Engineer: The target is a DUF4996 domain-containing protein from Hyphomicrobiales.

Target sequence: MLPEVMALARSMGVDRQVDYWGDLKTEADLSWIRKEVEPHGVLFMAKARLDHPDADRQLDLLFKLCPALCEIYFDRLDQVAALKDRCSDAGIALWYNTRDPVSCAGFTDTAALKDPEAIWGRLIDAVISAIQTDHAELLKAFVAHRAKNTESP

Starting binder: SDNIDEYVPIYDEDGNLVATFEREKDTGIRALYFYDEDGNLVSAIVIVNDDDFDDLVFPVRREGDDFKVGIKRR

In silico complex, binder last:
């Protein structure tokens, strides 16, 4: 996220829009976050782009930052399993966005409405901590149903 | 509603509701809802694995009759 966007959001009193999900691609990005974001307690939403050819270098920066939350992108869900233990050890909660305009690899709200187990269920089984969705009531119902049955696919 | 047993409204400095953190009584499911300036729901995050999320807190600071919220590691 560009520094001007962060400063503008704060100056306009719209801090609620400051879950800035930006790239963490360089040491300069890391330095900026530590100097300009973290001291204010404002949420910085880091991204882990496992579908990107530069993923390994960006993951090194992610683990230097150790943000509380990280939005994950992937080509295949099994890429998340390889990362999840490191994130858990570092205290980084993983977040996946199934909203149709944002989601990747076919893990969409539209697909979840047709087959919740194939989408939301697989994300839960990959131990994604939180799911962002346009259908929160349906997702909550699905999660509650799974918990009541104590079923783990 | 009467099906919510934890409710934390989150306001900006102008007193606009920007988010709510809510726990559903029947299910125990927690979610964070975000609102635009007109009060419309624009996004929601549902906590689907509590074990990983238990290390996160949403500190709320009272300022007069309002409060501010942040996310930080426990």
């Amino acid at each position: 996220m560009l520094p001007e966007v962060m400063a503008l959001a704060r100056s306009m009193g719209v801090d609620r829009q400051v879950d800035y999900w930006g790239d963490l691609k360089t040491e300069a990005d890391l330095s900026w976050i530590r100097k300009e974001v973290e001291p204010h307690g404002v949420l910085f939403m880091a991204k882990a782009r496992l579908d990107h050819p530069d993923a390994d270098r960006q993951l090194d920066l992610l683990f230097k930052l150790c943000p509380a939350l990280c939005e994950i992108y992937f080509d295949r869900l099994d890429q998340v399993a390889a990362l999840k233990d490191r994130c858990s050890d570092a205290g980084i909660a993983l977040w996946y966005n199934t909203r149709d305009p944002v989601s990747c690899a076919g893990f969409t709200d539209t697909a979840a409405l047709k087959d919740p187990e194939a989408i939301w269920g697989r994300l839960i089984d990959a131990v994604i901590s939180a799911i962002q969705t346009d259908h929160a009531e349906l997702l909550k119902a699905f999660v509650a149903h799974r918990a009541k049955n104590t079923e783990s696919p | 509603s009467d099906n919510i047993d934890e409710y934390v409204p989150i306001y900006d400095e102008d007193g606009n509701l920007v988010a709510t953190f809510e726990r559903e009584k029947d299910t125990g499911i927690r979610a964070l809802y975000f609102y635009d300036e007109d009060g419309n729901l624009v996004s929601a995050i549902v906590i689907v694995n509590d074990d990983d999320f238990d290390d996160l807190v949403f500190p709320v600071r009272r300022e007069g009759d309002d409060f501010k919220v942040g996310i930080k590691r426990r």

Every structure and outcome here is computed rather than measured.

The first step is I29S. The binder's Ile29, on strand 3, rests against the target's helical Lys140, Val143 and Ala144. Does the edit compromise predicted recognition?

Analyst: Yes, predicted recognition is compromised. Serine only grazes Lys140, probably being too small and polar to cover this patch. The starting binder remains the parent sequence.

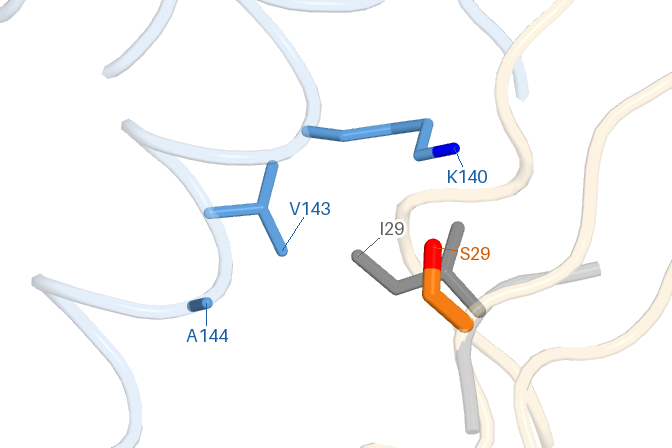
I29S beside target Lys140, Val143 and Ala144, with the old side chain gray, the new one orange and target residues blue. The close-ups each come from a single predicted structure, whose polar contacts are dashed; the text counts only contacts that most of the models share.

Engineer: On the same strand, binder Tyr33 hydrogen-bonds to target Lys140. Does Y33W improve modelled binding, or is it a liability?

Analyst: It's a predicted liability, so tyrosine stays. Tryptophan meets target Ala136, Glu137 and Lys140 but loses the hydrogen bond. Binder Val46 and Val48 also lose contacts, suggesting the larger ring crowds the interface.

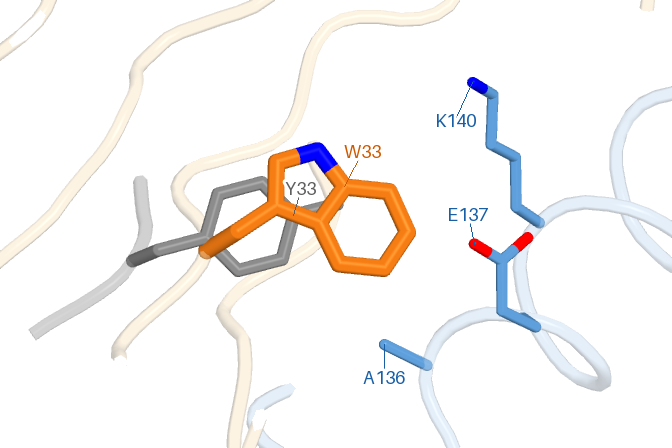
Y33W with target Ala136, Glu137 and Lys140.

Engineer: Binder Val18 has no lasting target contact. The binder's loop residue Asn49 touches target Val127 and hydrogen-bonds to the backbone of Ile124, Ile128 and Ser129. What happens to predicted affinity with V18Q+N49T?

Analyst: Predicted affinity holds steady, and neither edit is kept. Gln18 makes no contact either. The pose shifts and Thr49 retains only Ser129, so their backbone pairing may matter more than asparagine's side chain.

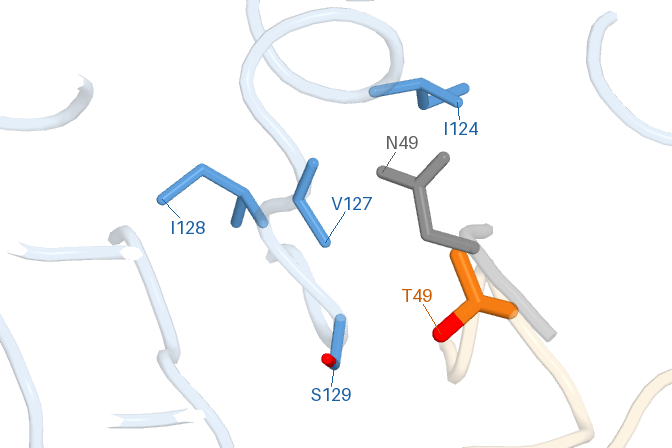
N49T with target Ile124, Val127, Ile128 and Ser129.

Engineer: Binder Ser43, on strand 4, hydrogen-bonds to target Gln132, while the binder's helical Asp52 brushes target Ser88 and nearby residues. Does S43A+D52E improve predicted affinity?

Analyst: No, predicted affinity is steady, so the parent sequence stands. Alanine gives up its hydrogen bond while the longer glutamate forms one with Ser88. These may offset each other, or both may matter little.

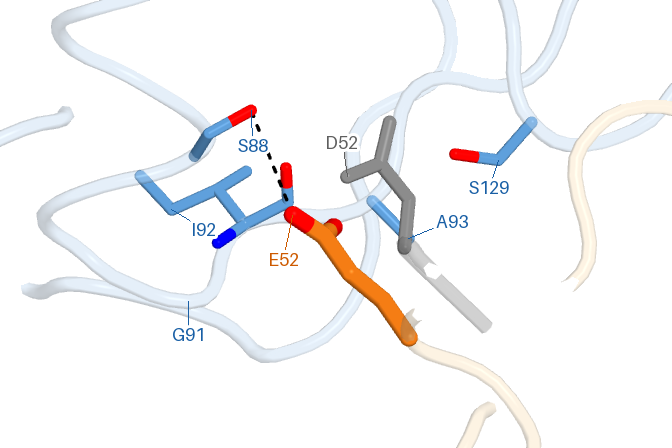
D52E, with the old binder overlaid on the new pose, near target Ser88, Ala93 and Ser129.

Engineer: Binder Glu37 sits in a loop without a stable target contact. Is E37D's predicted binding stronger or weaker?

Analyst: Neither; it's predicted to be about equal, and isn't adopted. Aspartate keeps the charge and likewise stays clear of the target.

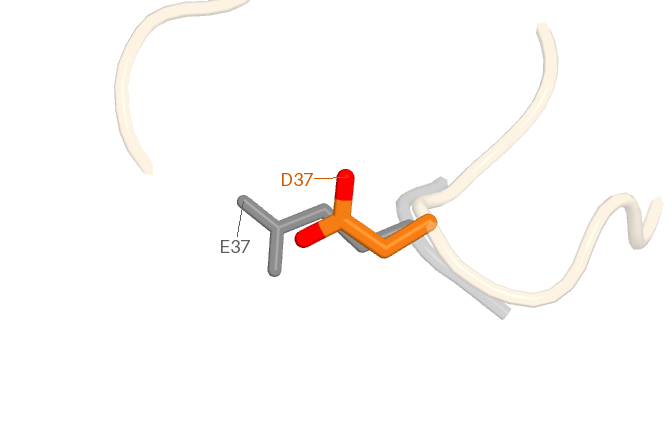
E37D, with the old binder overlaid on the new pose and no target residue close enough to draw.

Engineer: Binder Pro59, on strand 5, and Lys68, on strand 6, also lack persistent contacts. With P59E+K68Y, would modelled binding suffer?

Analyst: No, modelled binding would actually improve, making this the parent sequence. The pose shifts and Tyr68 meets target Asp19, while Glu59 finds no partner. The ring may add useful surface, and replacing proline may regularize the strand, but this step can't separate their effects.

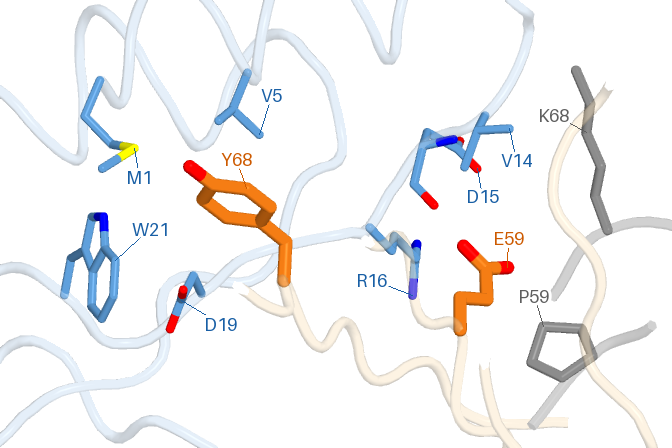
P59E+K68Y, with the old binder overlaid on the new pose, near target Arg16, Asp19 and Trp21.

Engineer: The binder's loop residue Val48 nestles among target Ile124, Ala130, Ile131, Leu139 and Val143, and pairs with Ser129's backbone. Binder Phe67 skims target Asp19. Does V48S+F67V compromise predicted recognition?

Analyst: Yes, predicted recognition is severely compromised, and both edits are dropped. In a shifted pose, Ser48 hydrogen-bonds to the target backbone but keeps only Ile124 of that hydrophobic cluster. Val67 grazes target Met12, and binder Tyr68 loses Asp19. Vacating the pocket is the likely cost, though F67V may contribute.

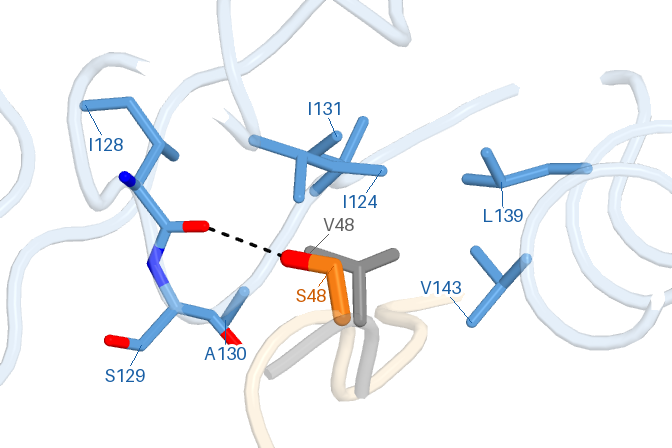
V48S with target Ile124, Ala130, Ile131, Leu139 and Val143.

Engineer: On strand 6, binder Ile71 lies against target Leu43, Met45 and Leu69. Does I71A help modelled binding, or is it a liability?

Analyst: It improves modelled binding and joins the parent sequence. Alanine keeps only Leu69, but the pose shifts: binder Phe58 reaches target Leu69, binder Tyr68 trades target Asp19 for Met45, and binder Arg73 hydrogen-bonds to target Gly91's backbone. Less bulk seemingly lets the neighbors settle closer.

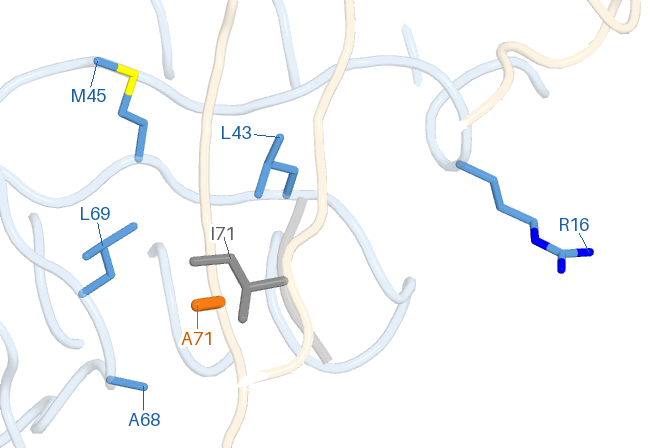
I71A with target Leu43, Met45 and Leu69.

Engineer: Binder Asn49 still engages target Val127, Ile128 and Ser129, and binder Leu56, on strand 5, brushes target Ala68 and Ala93. What does N49V+L56V do to predicted affinity?

Analyst: Predicted affinity holds steady, so neither is retained. Val56 skims Ala68. Val49, like threonine, keeps only Ser129, again suggesting the backbone bond is what counts.

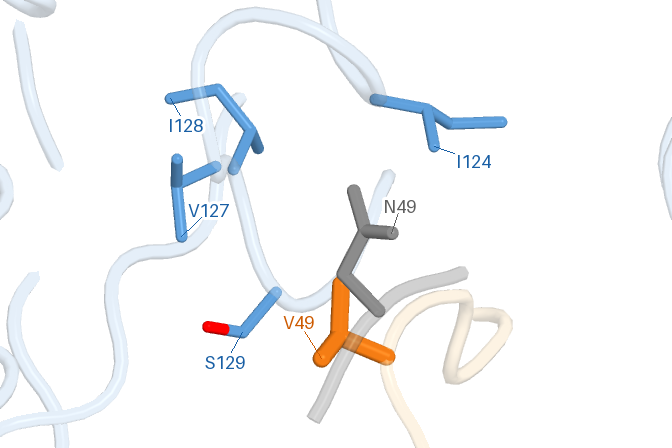
N49V with target Ile124, Val127, Ile128 and Ser129.

Engineer: Binder Glu24, on strand 2, forms a salt bridge with target Lys140, near the like-charged Glu137. Binder Ala44, on strand 4, pairs with target Thr133's backbone. Does E24Q+A44Y raise predicted affinity?

Analyst: No, predicted affinity drops sharply, and the pair is discarded. Uncharged Gln24 loses the salt bridge. Tyr44 preserves the pairing but presses against target Asp134 and Ala136. Lost charge, added bulk or both could be responsible.

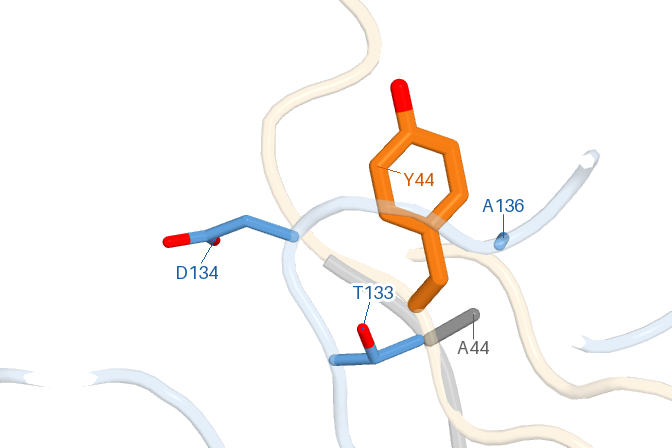
A44Y with target Thr133, Asp134 and Ala136.

Engineer: On strand 5, binder Arg61 forms a salt bridge with target Asp19 and touches Leu43. Is R61L's modelled binding stronger or weaker?

Analyst: Neither; modelled binding is about equal, and arginine stays. Leucine lies against target Gln17 and Tyr20 instead, perhaps compensating for the salt bridge.

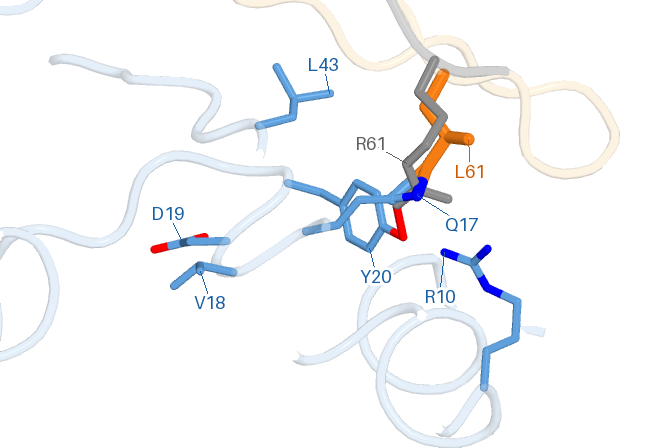
R61L with target Gln17, Asp19, Tyr20 and Leu43.

Engineer: Binder Tyr68 now contacts target Trp21 and Met45, while binder Glu37 remains free. Would predicted binding suffer with E37D+Y68K?

Analyst: No, predicted binding would hold steady, and the parent sequence is unchanged. Asp37 touches nothing, and Lys68 keeps Trp21. Since E37D alone was neutral, tyrosine looks dispensable here, which cautions against crediting it with the earlier gain.

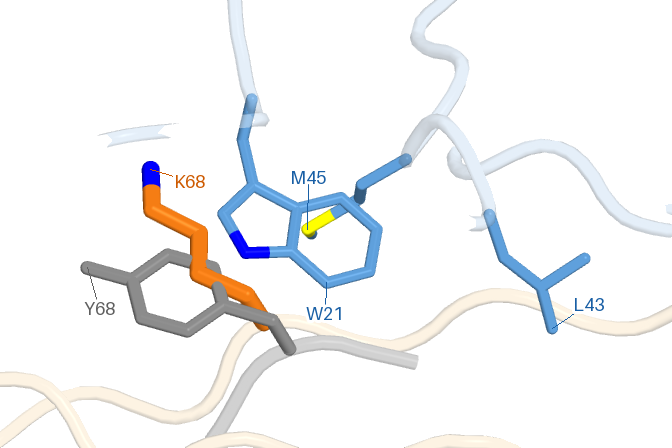
Y68K with target Trp21, Leu43 and Met45.

Engineer: Binder Ala44 pairs with target Thr133, and binder Phe67 lightly touches target Met45. Does A44G+F67M compromise predicted recognition?

Analyst: Yes, predicted recognition is compromised, so neither carries forward. Gly44 keeps the pairing, Met67 has no lasting contact, and binder Val46 loses target Lys140. Glycine may loosen the strand, or phenylalanine may support the binder's fold; neither edit is isolated.

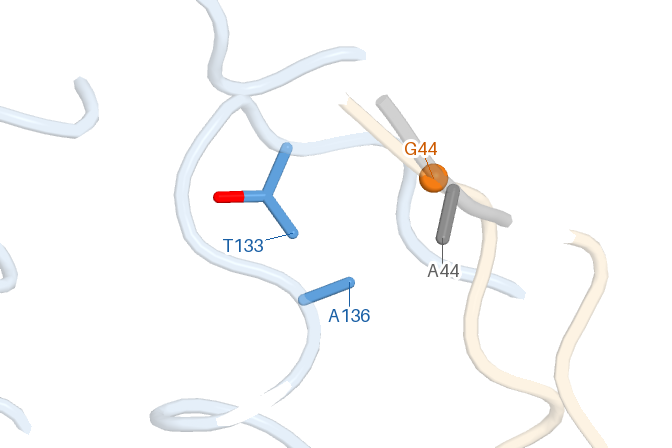
A44G with target Thr133 and Ala136.

Engineer: Binder Lys72, on strand 6, only grazes target Ala68. Is K72G a predicted improvement or a liability?

Analyst: Neither; it's neutral in the predictions, and is set aside. Glycine skims target Leu43 and Ala68, so the lysine side chain probably contributes little.

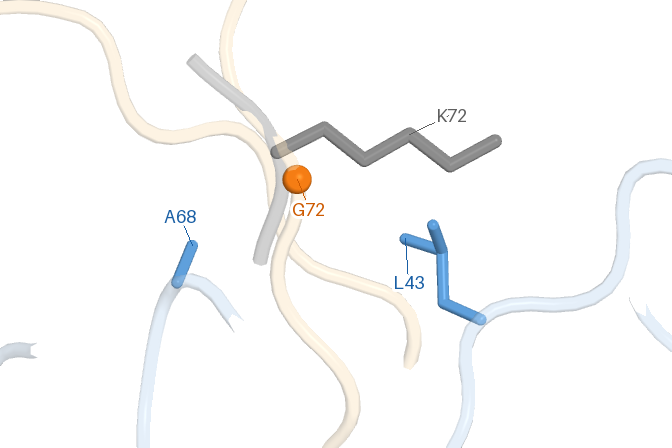
K72G with target Leu43 and Ala68.

Engineer: Binder Ile29 covers target Lys140, Val143 and Ala144, while binder Ser43 now just brushes target Gln132 and its surroundings. What happens to computed affinity with I29K+S43A?

Analyst: Computed affinity falls, and both are dropped. Ala43 grazes Gln132, and Lys29 reaches the same residues as isoleucine, so contacts alone don't explain it. S43A was tolerated in an earlier pair, making lysine the suspect: it brings positive charge to a largely nonpolar patch beside Lys140.

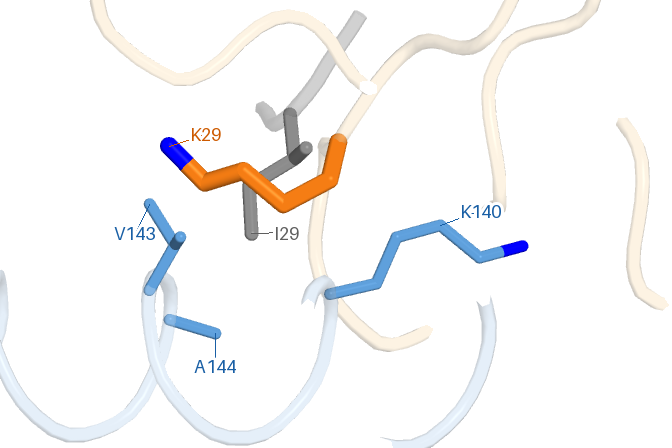
I29K with target Lys140, Val143 and Ala144.

Engineer: Binder Val69, on strand 6, lightly touches target Leu43, Phe44, Met45, Leu69 and Trp95, and binder Ala44 pairs with target Thr133. Does A44T+V69N improve predicted affinity?

Analyst: No, predicted affinity drops steeply, so the parent sequence stands. The pose shifts. Thr44 keeps the pairing and adds target Ala136, while Asn69 loses touch with the target. Asparagine probably suits that hydrophobic surface poorly, though threonine could share the blame.

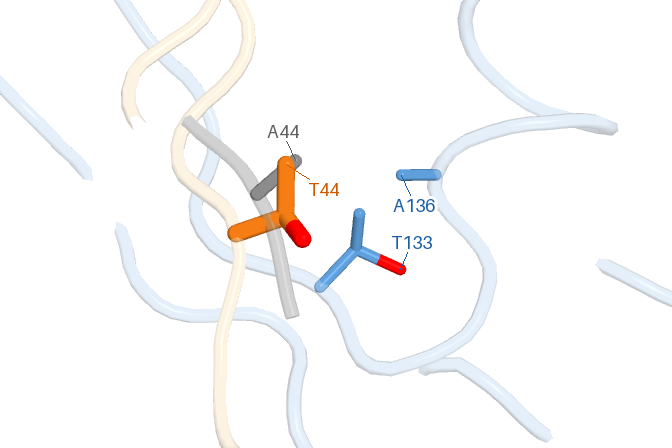
A44T with target Thr133 and Ala136.

Engineer: Take A44V alone, at that same backbone pairing with target Thr133. Is predicted binding stronger or weaker?

Analyst: Neither; predicted binding is about equal, and alanine stays. Valine keeps the pairing and touches target Ala136. Threonine is similarly shaped, so this points toward V69N in the previous step, although threonine's polarity remains a possible cause.

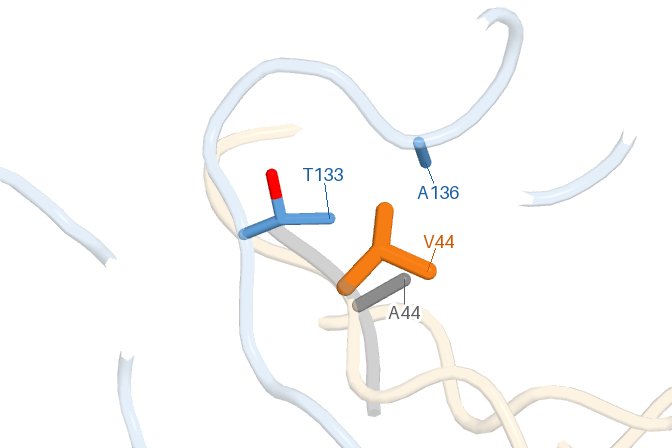
A44V with target Thr133 and Ala136.

Engineer: Binder Gly70, on strand 6, skims target Leu43, Phe44 and Leu69. Would modelled binding suffer with G70A?

Analyst: No, modelled binding would hold steady, and the edit isn't kept. The methyl group meets Leu43, apparently fitting without adding much.

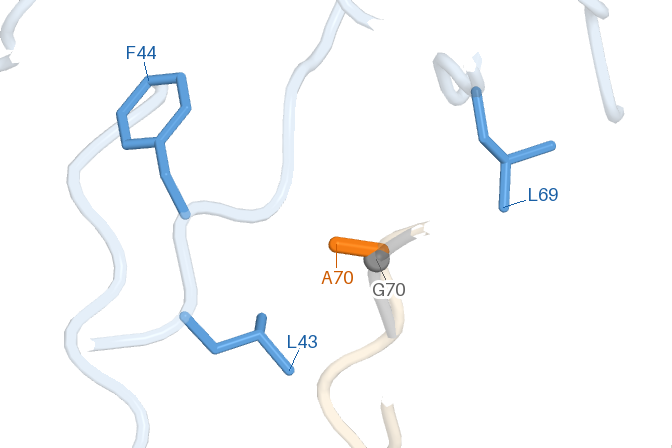
G70A with target Leu43, Phe44 and Leu69.

Engineer: Which design comes out best overall?

Analyst: The one carrying P59E+K68Y+I71A, which is predicted to bind far better than the start, with a confidently modelled interface.

Final binder: SDNIDEYVPIYDEDGNLVATFEREKDTGIRALYFYDEDGNLVSAIVIVNDDDFDDLVFEVRREGDDFYVGAKRR

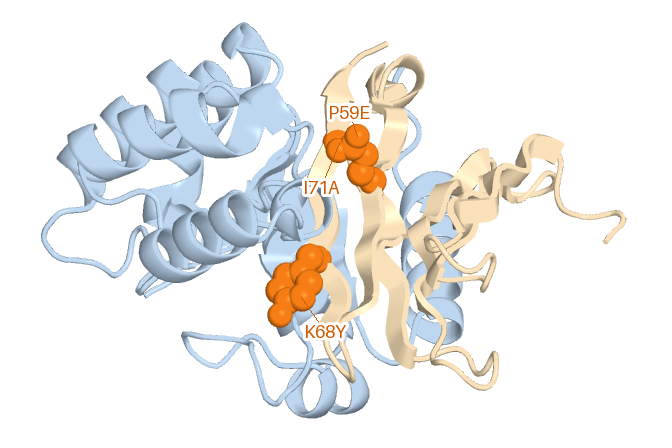
The final complex, with the target pale blue, the binder pale orange and side chains that differ from the start as orange spheres.

Engineer: What does this target want from a binder?

Analyst: The predictions favor an extended binder strand whose backbone at positions 44, 46, 48 and 49 pairs with target Thr133, Ile131 and Ser129. Hydrophobic side chains surround that pairing: binder Ile45 meets target Trp95, while binder Val46, Val48 and Ile29 cover the helix running from target Ala136 to Ala144. Target Lys140 takes a hydrogen bond from binder Tyr33 and a salt bridge from binder Glu24.

Around target Leu69, they favor a small alanine at binder position 71, flanked by the binder's Phe53 and Phe58. Binder position 44 accepts alanine or valine, and positions 49, 61, 68 and 72 tolerate substitution.

They disfavor serine or lysine at binder position 29 and tryptophan at 33. On evidence from paired edits only, they also warn against polar residues at 48 or 69, glycine or tyrosine at 44, replacing binder Phe67, and removing the charge at 24.